The target is a 4Fe-4S ferredoxin from Prosthecochloris.

Target sequence: MSDTAKKRRRGRLTVPRKEIAWYPTIEPDACNSCCSCYDFCPKGVFASGEVEGLRRRPKMEVTQPYNCIVLCTACEKVCAAGAISFPKREDFERYVEYYE

Starting binder: GDEDERNDRFRLRIIERIRRFLENGIYNPREARRVIREIVRMAREAGDEDIEAFARRLLKRLESGKLTPRELKKFFEAFLEWLEAFPRDLQDQ

A model of the two together, with the target as the first chain:
């Protein structure tokens, strides 16, 4: 285990976070309001949206997109409905610089 | 510096504990709760508020009894991916 774990480098963003369009997108027609993304993410990216019509549980929304860690896609695994998608990683790797 | 190295070792210990749980393949809810309680203690000791908050949220979900073994596996896998995604500096941005 420890022999395969590499020493993690420090990293920084090459531009301000709000200039980087990396965050999840929730497809509202696919979302089943299970709240797993909200329960999972410690960065507060998600919240319940407003009630629409007669639904008892509102759809999940991305309310704090810039709290999402650049290149992170972990919440996709807990969305059983497959409603969460992310941009292509290769289009965003230039925004992360590793040093030390 | 020294704080960054200490936090790196702390994160590696948590990653190893999660990997060991996943490798056993059983996904026992009682064992999952023990692992997560240990992670809560380790995160509190290290002062990592994000990991502590996540572990406490997952523990509350586990204690409700509503997670199937498949869902429990997916939450642990997602937590592992989140922990391994980046250097700590990026997680604070």
């Amino acid at each position: 285990m420890s022999d395969t774990a590499k020493k993690r480098r420090r990293g920084r963003l090459t531009v301000p976070r709000k200039e980087i369009a990396w965050y999840p997108t929730i497809e509202p027609d696919a979302c089943n309001s299970c709240c797993s993304c909200y329960d999972f993410c410690p960065k507060g990216v998600f919240a319940s949206g407003e009630v629409e019509g007669l639904r008892r549980r509102p759809k999940m929304e991305v309310t704090q997109p810039y709290n999402c860690i650049v290149l992170c896609t972990a919440c996709e695994k807990v969305c059983a409905a497959g409603a969460i998608s992310f941009p292509k990683r290769e289009d965003f790797e230039r925004y992360v610089e590793y040093y030390e | 510096g020294d704080e960054d190295e200490r936090n790196d070792r702390f994160r590696l210990r948590i990653i190893e504990r999660i990997r060991r749980f996943l490798e056993n393949g059983i996904y026992n809810p009682r064992e999952a709760r023990r692992v997560i309680r240990e992670i809560v203690r380790m995160a509190r000791e290290a002062g990592d508020e994000d990991i502590e908050a996540f572990a406490r949220r997952l523990l509350k979900r586990l204690e409700s009894g509503k997670l199937t073994p498949r869902e429990l596996k997916k939450f642990f896998e997602a937590f592992l991916e989140w922990l391994e995604a980046f250097p700590r500096d990026l997680q604070d941005q």

All structures and outcomes here are a model's predictions, unverified by experiment.

## Design 1

Q: What is the predicted effect on binding of glycine in place of the binder's Ala78 and alanine in place of its Asp89?

A: Essentially none. Ala78, in helix 4, rests against target Phe40 and Lys77, which glycine only grazes, and loop residue 89 leaves target Arg10 and Gly11. These contacts appear dispensable. The starting binder remains the working design.

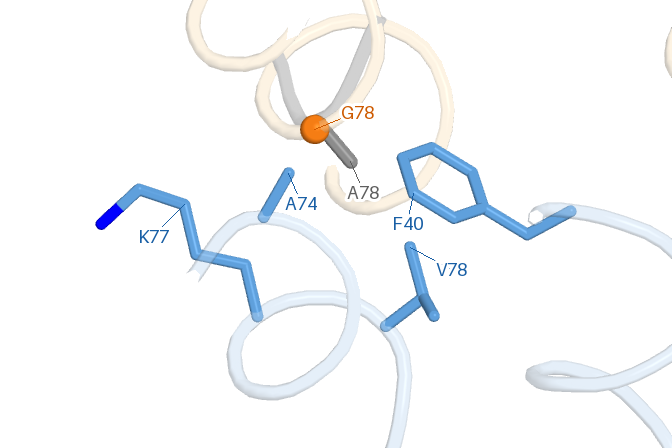
Glycine in place of Ala78 near target Phe40, Ala74, Lys77 and Val78, with the old side chain gray, the new orange and the target blue. In every panel, a dashed line is a polar contact in that particular model; the text follows the consensus of the predictions, so the two can differ.

## Design 2

Q: Do tryptophan in place of Phe75 and leucine in place of Arg88 leave predicted binding intact?

A: Yes, and they improve it. Both sit in helix 4. Tryptophan keeps phenylalanine's contacts with target Ser36, Phe40 and Val78, and its larger ring also reaches Asp39. Leu88 removes a positive charge near target Arg9 and Arg10, which it brushes. Either could help, and both enter the working design.

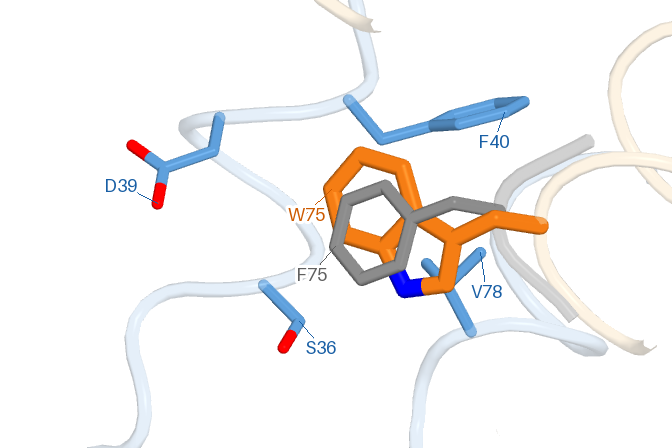
Tryptophan in place of Phe75, with target Ser36, Asp39, Phe40 and Val78.

## Design 3

Q: Which way does predicted affinity move with valine in place of Arg57, methionine in place of Phe79, tyrosine in place of Glu81 and isoleucine in place of Leu90?

A: Sharply downward, so the swaps are dropped. Arg57, in helix 3, hydrogen-bonds to the target backbone at Tyr38, Asp39 and Cys41. Valine's side chain cannot, which is the likeliest cause. Met79 stays peripheral, Tyr81 keeps the bond to target Thr73, and Ile90 trades target Val96 for Arg12.

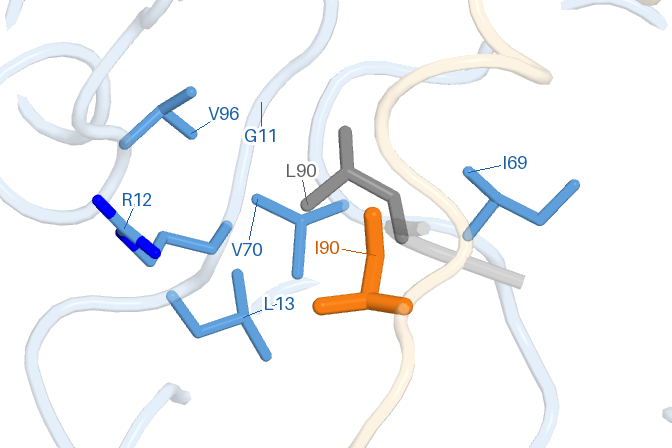
Isoleucine in place of Leu90, with target Gly11, Arg12, Leu13, Ile69, Val70 and Val96.

## Design 4

Q: How is binding expected to respond to tyrosine in place of Arg61, threonine in place of Lys74, arginine in place of Glu77 and valine in place of Phe86?

A: It hardly changes. Tyr61 replaces a salt bridge to target Asp39 with a hydrogen bond. Thr74 settles against target Lys77 as residue 77 withdraws, and Val86 gains contact with target Cys72 and a backbone bond to Arg8. Gains and losses may cancel, and the working design stands.

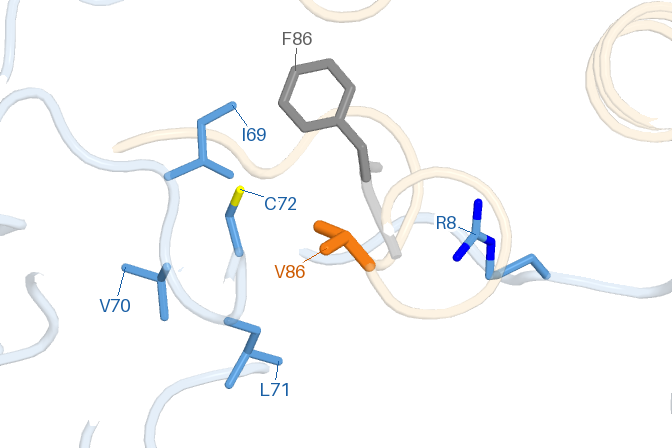
Valine in place of Phe86, with target Arg8, Ile69, Val70, Leu71 and Cys72.

## Design 5

Q: Does predicted binding survive serine in place of Asn7, arginine in place of Leu12, histidine in place of Trp75 and glycine in place of Asp89?

A: It is impaired, and the swaps are discarded. The smaller, more polar His75 keeps target Val78 but loses Ser36, Asp39 and Phe40. The binder's Arg12 brings a like charge near target Lys7, and Gly89 loses a hydrogen bond to target Tyr99. Lost ring coverage and repulsion are plausible causes.

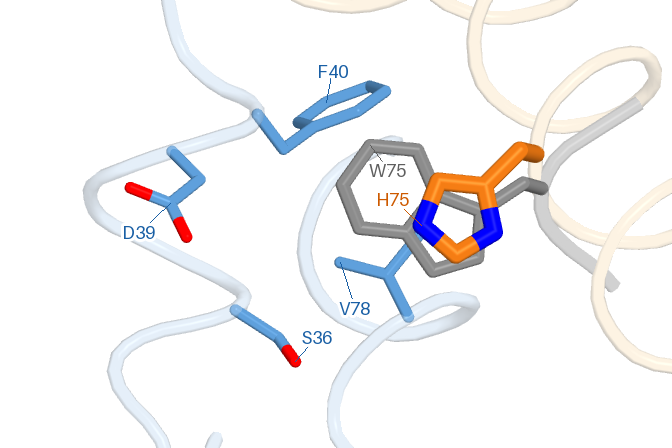
Histidine in place of Trp75, with target Ser36, Asp39, Phe40 and Val78.

## Design 6

Q: Where does computed affinity go with glycine in place of Asp89 and histidine in place of Gln91?

A: It stays about level, and neither swap is kept. In the binder's tail, Gly89 again gives up target Tyr99, while His91 only skims target Lys43. This suggests that the other swaps caused the decline in design 5.

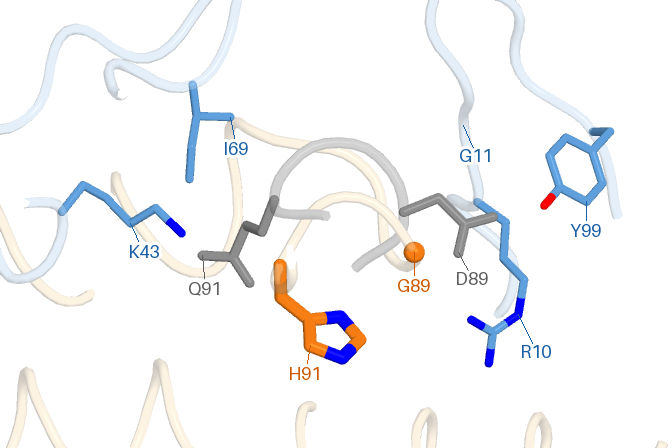
Histidine in place of Gln91 and glycine in place of Asp89, with target Arg10, Gly11, Lys43, Ile69 and Tyr99.

## Design 7

Q: What is the modelled consequence of arginine in place of Glu16, leucine in place of Ala53, isoleucine in place of Phe54 and arginine in place of Lys74?

A: Enhanced binding. In helix 3, Leu53 reaches target Pro42, which alanine did not, and Ile54 preserves the contacts with target Phe40 and Pro42. The binder's Trp82 now meets Phe40 too. With Arg16 off the interface and Arg74 at its edge, fuller coverage of this nonpolar patch may explain the gain. This becomes the working design.

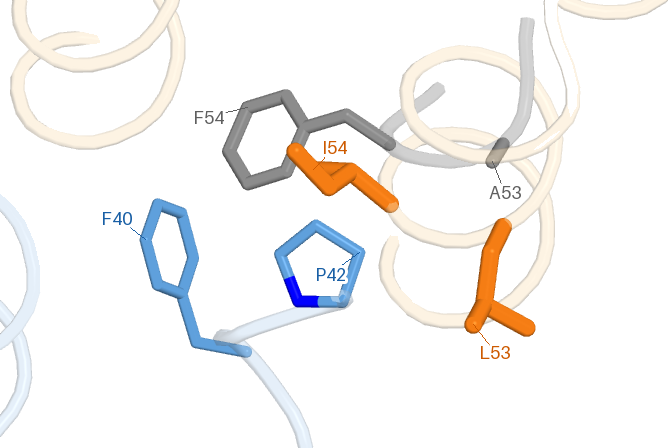
Isoleucine in place of Phe54 and leucine in place of Ala53, with target Phe40 and Pro42.

## Design 8

Q: Is predicted binding preserved with threonine in place of Glu5, isoleucine in place of Ala78, and phenylalanine in place of both Asp89 and Leu90?

A: No, it weakens, and the working design stands. Ile78 adds target Lys77 and Val78 to its contacts, but the binder shifts: its Trp75 loses Val78 and its Glu81 loses target Thr73 and Ala74. Phe90 moves from target Leu13 to Lys7. Extra bulk may be displacing neighboring contacts.

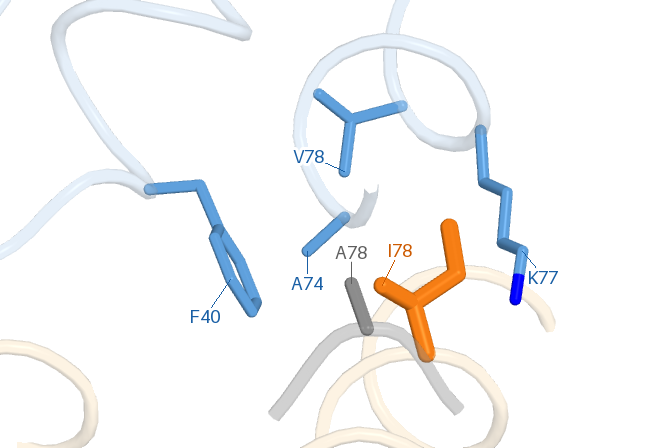
Isoleucine in place of Ala78, with target Phe40, Ala74, Lys77 and Val78.

## Design 9

Q: In which direction do lysine in place of Arg57, asparagine in place of Arg74, lysine in place of Phe79 and glycine in place of Ala85 move predicted affinity?

A: Steeply down, so none is kept. Lys57 retains the charge but loses the backbone bonds to target Tyr38, Asp39 and Cys41, suggesting that arginine's branched hydrogen-bonding tip matters. Gly85 loses target Cys72, and the binder shifts. Glycine in a helix and a charge at formerly nonpolar position 79 could also unsettle the fold.

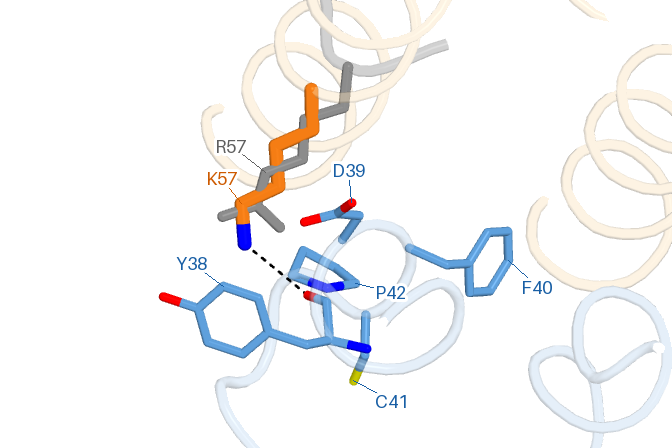
Lysine in place of Arg57, with target Tyr38, Asp39, Phe40, Cys41 and Pro42.

## Design 10

Q: What happens to predicted binding with tyrosine in place of Arg16, aspartate in place of Arg74, glutamine in place of Glu77 and phenylalanine in place of Gln91?

A: Very little. Residues 16 and 91 make no lasting target contact before or after, Asp74 stays marginal, and Gln77 lies against target Lys77 as glutamate did. The working design is unchanged.

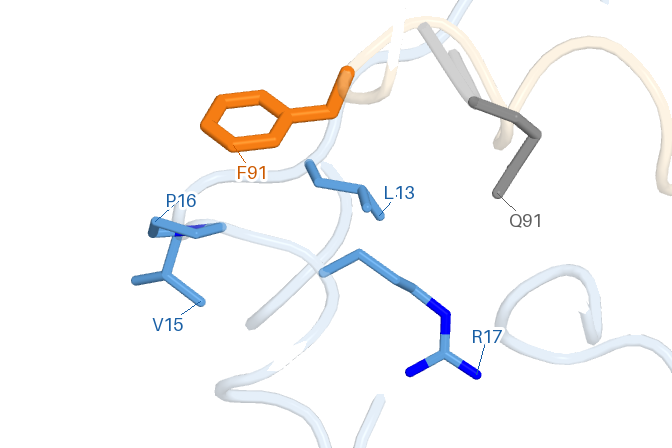
Phenylalanine in place of Gln91, with the old binder overlaid on the new pose and target Leu13, Val15, Pro16 and Arg17.

## Design 11

Q: Does modelled binding hold up with histidine in place of Arg57, valine in place of Arg61, methionine in place of Arg74 and arginine in place of Glu81?

A: No, it declines, and the swaps are dropped. His57 loses the bonds to the target backbone, and Val61 the salt bridge to target Asp39. Arg81 pairs with target Glu76 but faces Lys77 with a like charge. These costs apparently outweigh Met74's closer fit against target Lys77 and Val78.

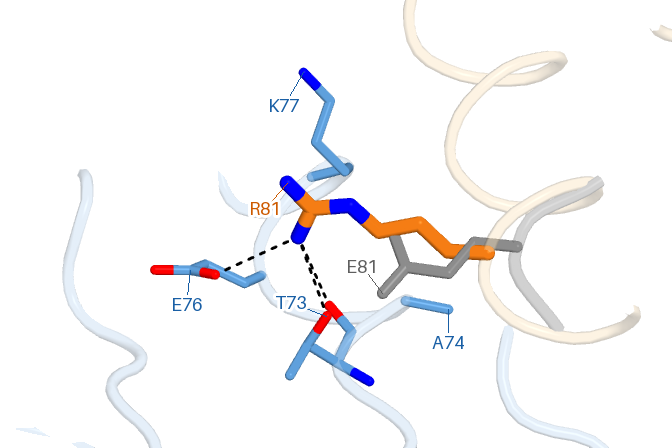
Arginine in place of Glu81, with target Thr73, Ala74, Glu76 and Lys77.

## Design 12

Q: Which way does expected affinity go with arginine in place of Asp4, phenylalanine in place of Leu12, glutamate in place of Asp50 and lysine in place of Glu84?

A: It stays roughly put, as does the working design. Glu50, in helix 3, maintains the salt bridge to target Lys43, so either acid seems to serve. Arg4 puts a like charge beside target Arg10 without evident net cost, while Phe12 and Lys84 make no lasting contact.

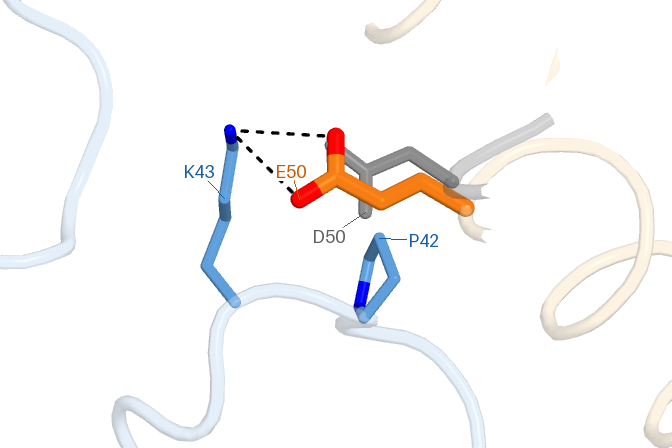
Glutamate in place of Asp50, with target Pro42 and Lys43.

## Design 13

Q: What is the predicted result of leucine in place of Glu5, asparagine in place of Arg16, isoleucine in place of Asp50 and aspartate in place of Arg74?

A: Reduced binding, so nothing carries forward. Ile50 still touches target Pro42 but cannot pair with Lys43. Nearby, the binder's Ile54 loses target Phe40 and its Arg57 loses Tyr38. The missing acid at 50 is the main suspect, since the other swaps lie at or beyond the interface's edge and Asp74 was tolerated in design 10.

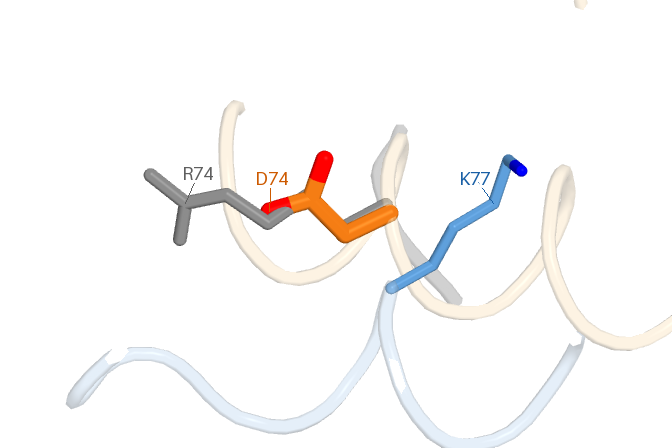
Aspartate in place of Arg74, with target Lys77.

## Design 14

Q: Do aspartate in place of Glu81, isoleucine in place of Ala85, leucine in place of Pro87 and isoleucine in place of Leu90 leave predicted binding intact?

A: Yes, and they strengthen it, giving a new working design. Ile85 extends helix 4's contact from target Cys72 to nonpolar Ile69 and Leu71. Ile90 lies along target Gly11, Arg12, Leu13 and Val96, while binder residues 88 and 91 bond backbone to backbone with Gly11, like a neighboring strand. Asp81 loses target Thr73 but keeps the Lys77 salt bridge, and Leu87 stays peripheral. Ile90 also appeared in design 3, so the credit belongs to the combination.

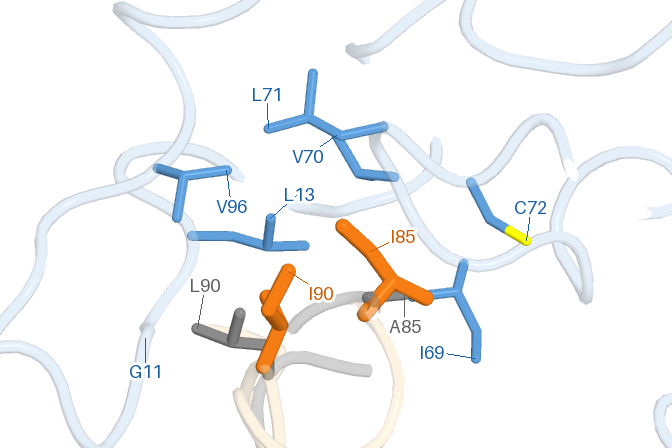
Isoleucine in place of both Leu90 and Ala85, with target Gly11, Leu13, Ile69, Val70, Leu71, Cys72 and Val96.

## Design 15

Q: How does computed affinity move with methionine in place of Glu71 and phenylalanine in place of Trp82?

A: Scarcely at all, and neither is kept. Phe82 holds target Pro42 and exchanges Phe40 for Ile69, so a smaller nonpolar ring seems adequate. Met71 adds contacts with target Val78 and Ala80 without clear benefit.

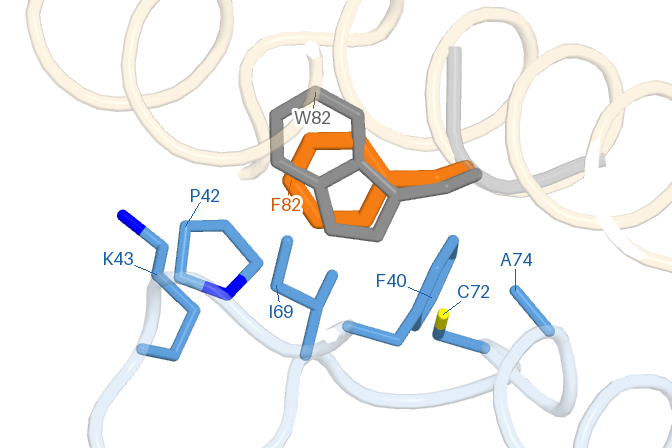
Phenylalanine in place of Trp82, with target Phe40, Pro42, Lys43, Ile69, Cys72 and Ala74.

## Design 16

Q: What binding change is predicted for leucine in place of Ile54, phenylalanine in place of Ala78, tyrosine in place of Phe79 and phenylalanine in place of Gln93?

A: A large reduction, so the working design stands. Leu54 loses target Phe40. Phe78 and Tyr79 press against that residue, while the binder's Trp75 loses target Ser36 and Asp39, which suggests crowding. At the tail's tip, Phe93 gives up glutamine's bond to the target's Leu13 backbone and its contacts from Thr14 to Pro16.

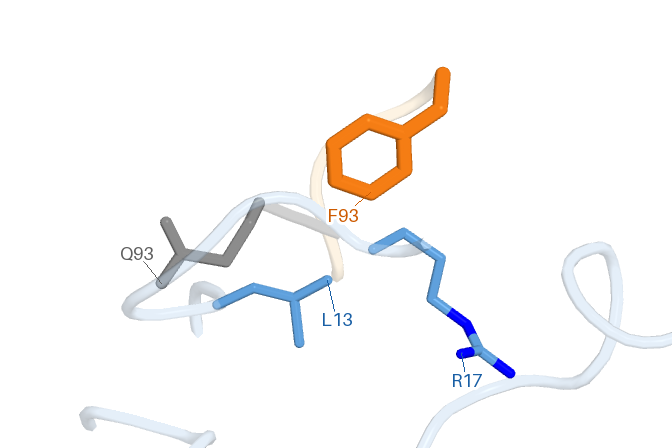
Phenylalanine in place of Gln93, with the old binder overlaid on the new pose and target Leu13 and Arg17.

## Design 17

Q: Is predicted binding maintained with glutamine in place of Asp4, tyrosine in place of Phe79, histidine in place of Trp82 and serine in place of Leu88?

A: No, it is severely impaired, and the swaps are discarded. His82 loses target Phe40, and Ser88 keeps its backbone bond to target Gly11 but loses Tyr98. Gln4 leans on target Arg10, and Tyr79 stays marginal. Phe82 also lost Phe40 without harm, so added polarity may matter more, though no swap is isolated.

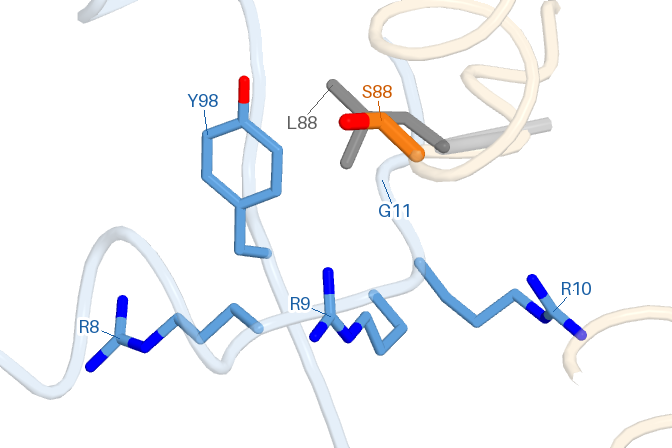
Serine in place of Leu88, with target Arg8, Arg9, Arg10, Gly11 and Tyr98.

## What the target wants

The best binder is design 14, which includes the swaps from designs 2 and 7 and is predicted to bind far better than the start.

Final sequence: GDEDERNDRFRLRIIRRIRRFLENGIYNPREARRVIREIVRMAREAGDEDIELIARRLLKRLESGKLTPRELKRWFEAFLDWLEIFLLDIQDQ

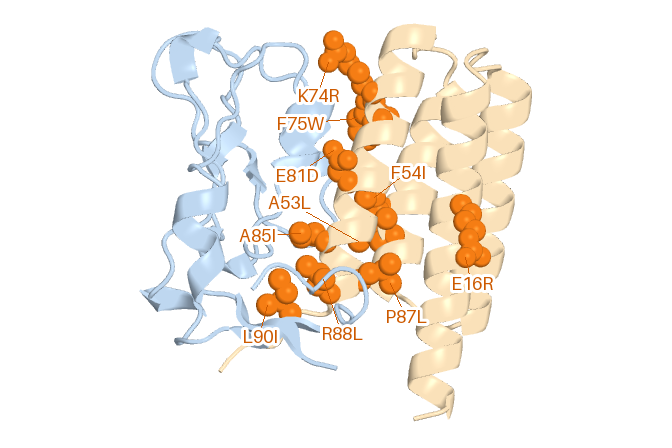
The final complex, with the target pale blue, the binder pale orange and side chains that differ from the start as orange spheres.

The predictions favor nonpolar coverage of target Phe40 and Pro42 by the binder's Leu53, Ile54, Trp75 and a nonpolar ring at 82. They favor Arg57 for bonding to the target backbone around Tyr38 to Cys41, and acids at binder positions 50 and 81 opposite target Lys43 and Lys77. Ile85 suits the target's Ile69, Leu71 and Cys72, while Leu88, Ile90 and Gln93 help lay the tail along the target from Gly11 to Pro16.

Designs fare worse with bulk at binder position 78, histidine at 75 or 82, or any tested replacement for Arg57 or Phe79, although Phe79's slight target contact does not explain its pattern. Because the swaps came in groups, these preferences remain inferences.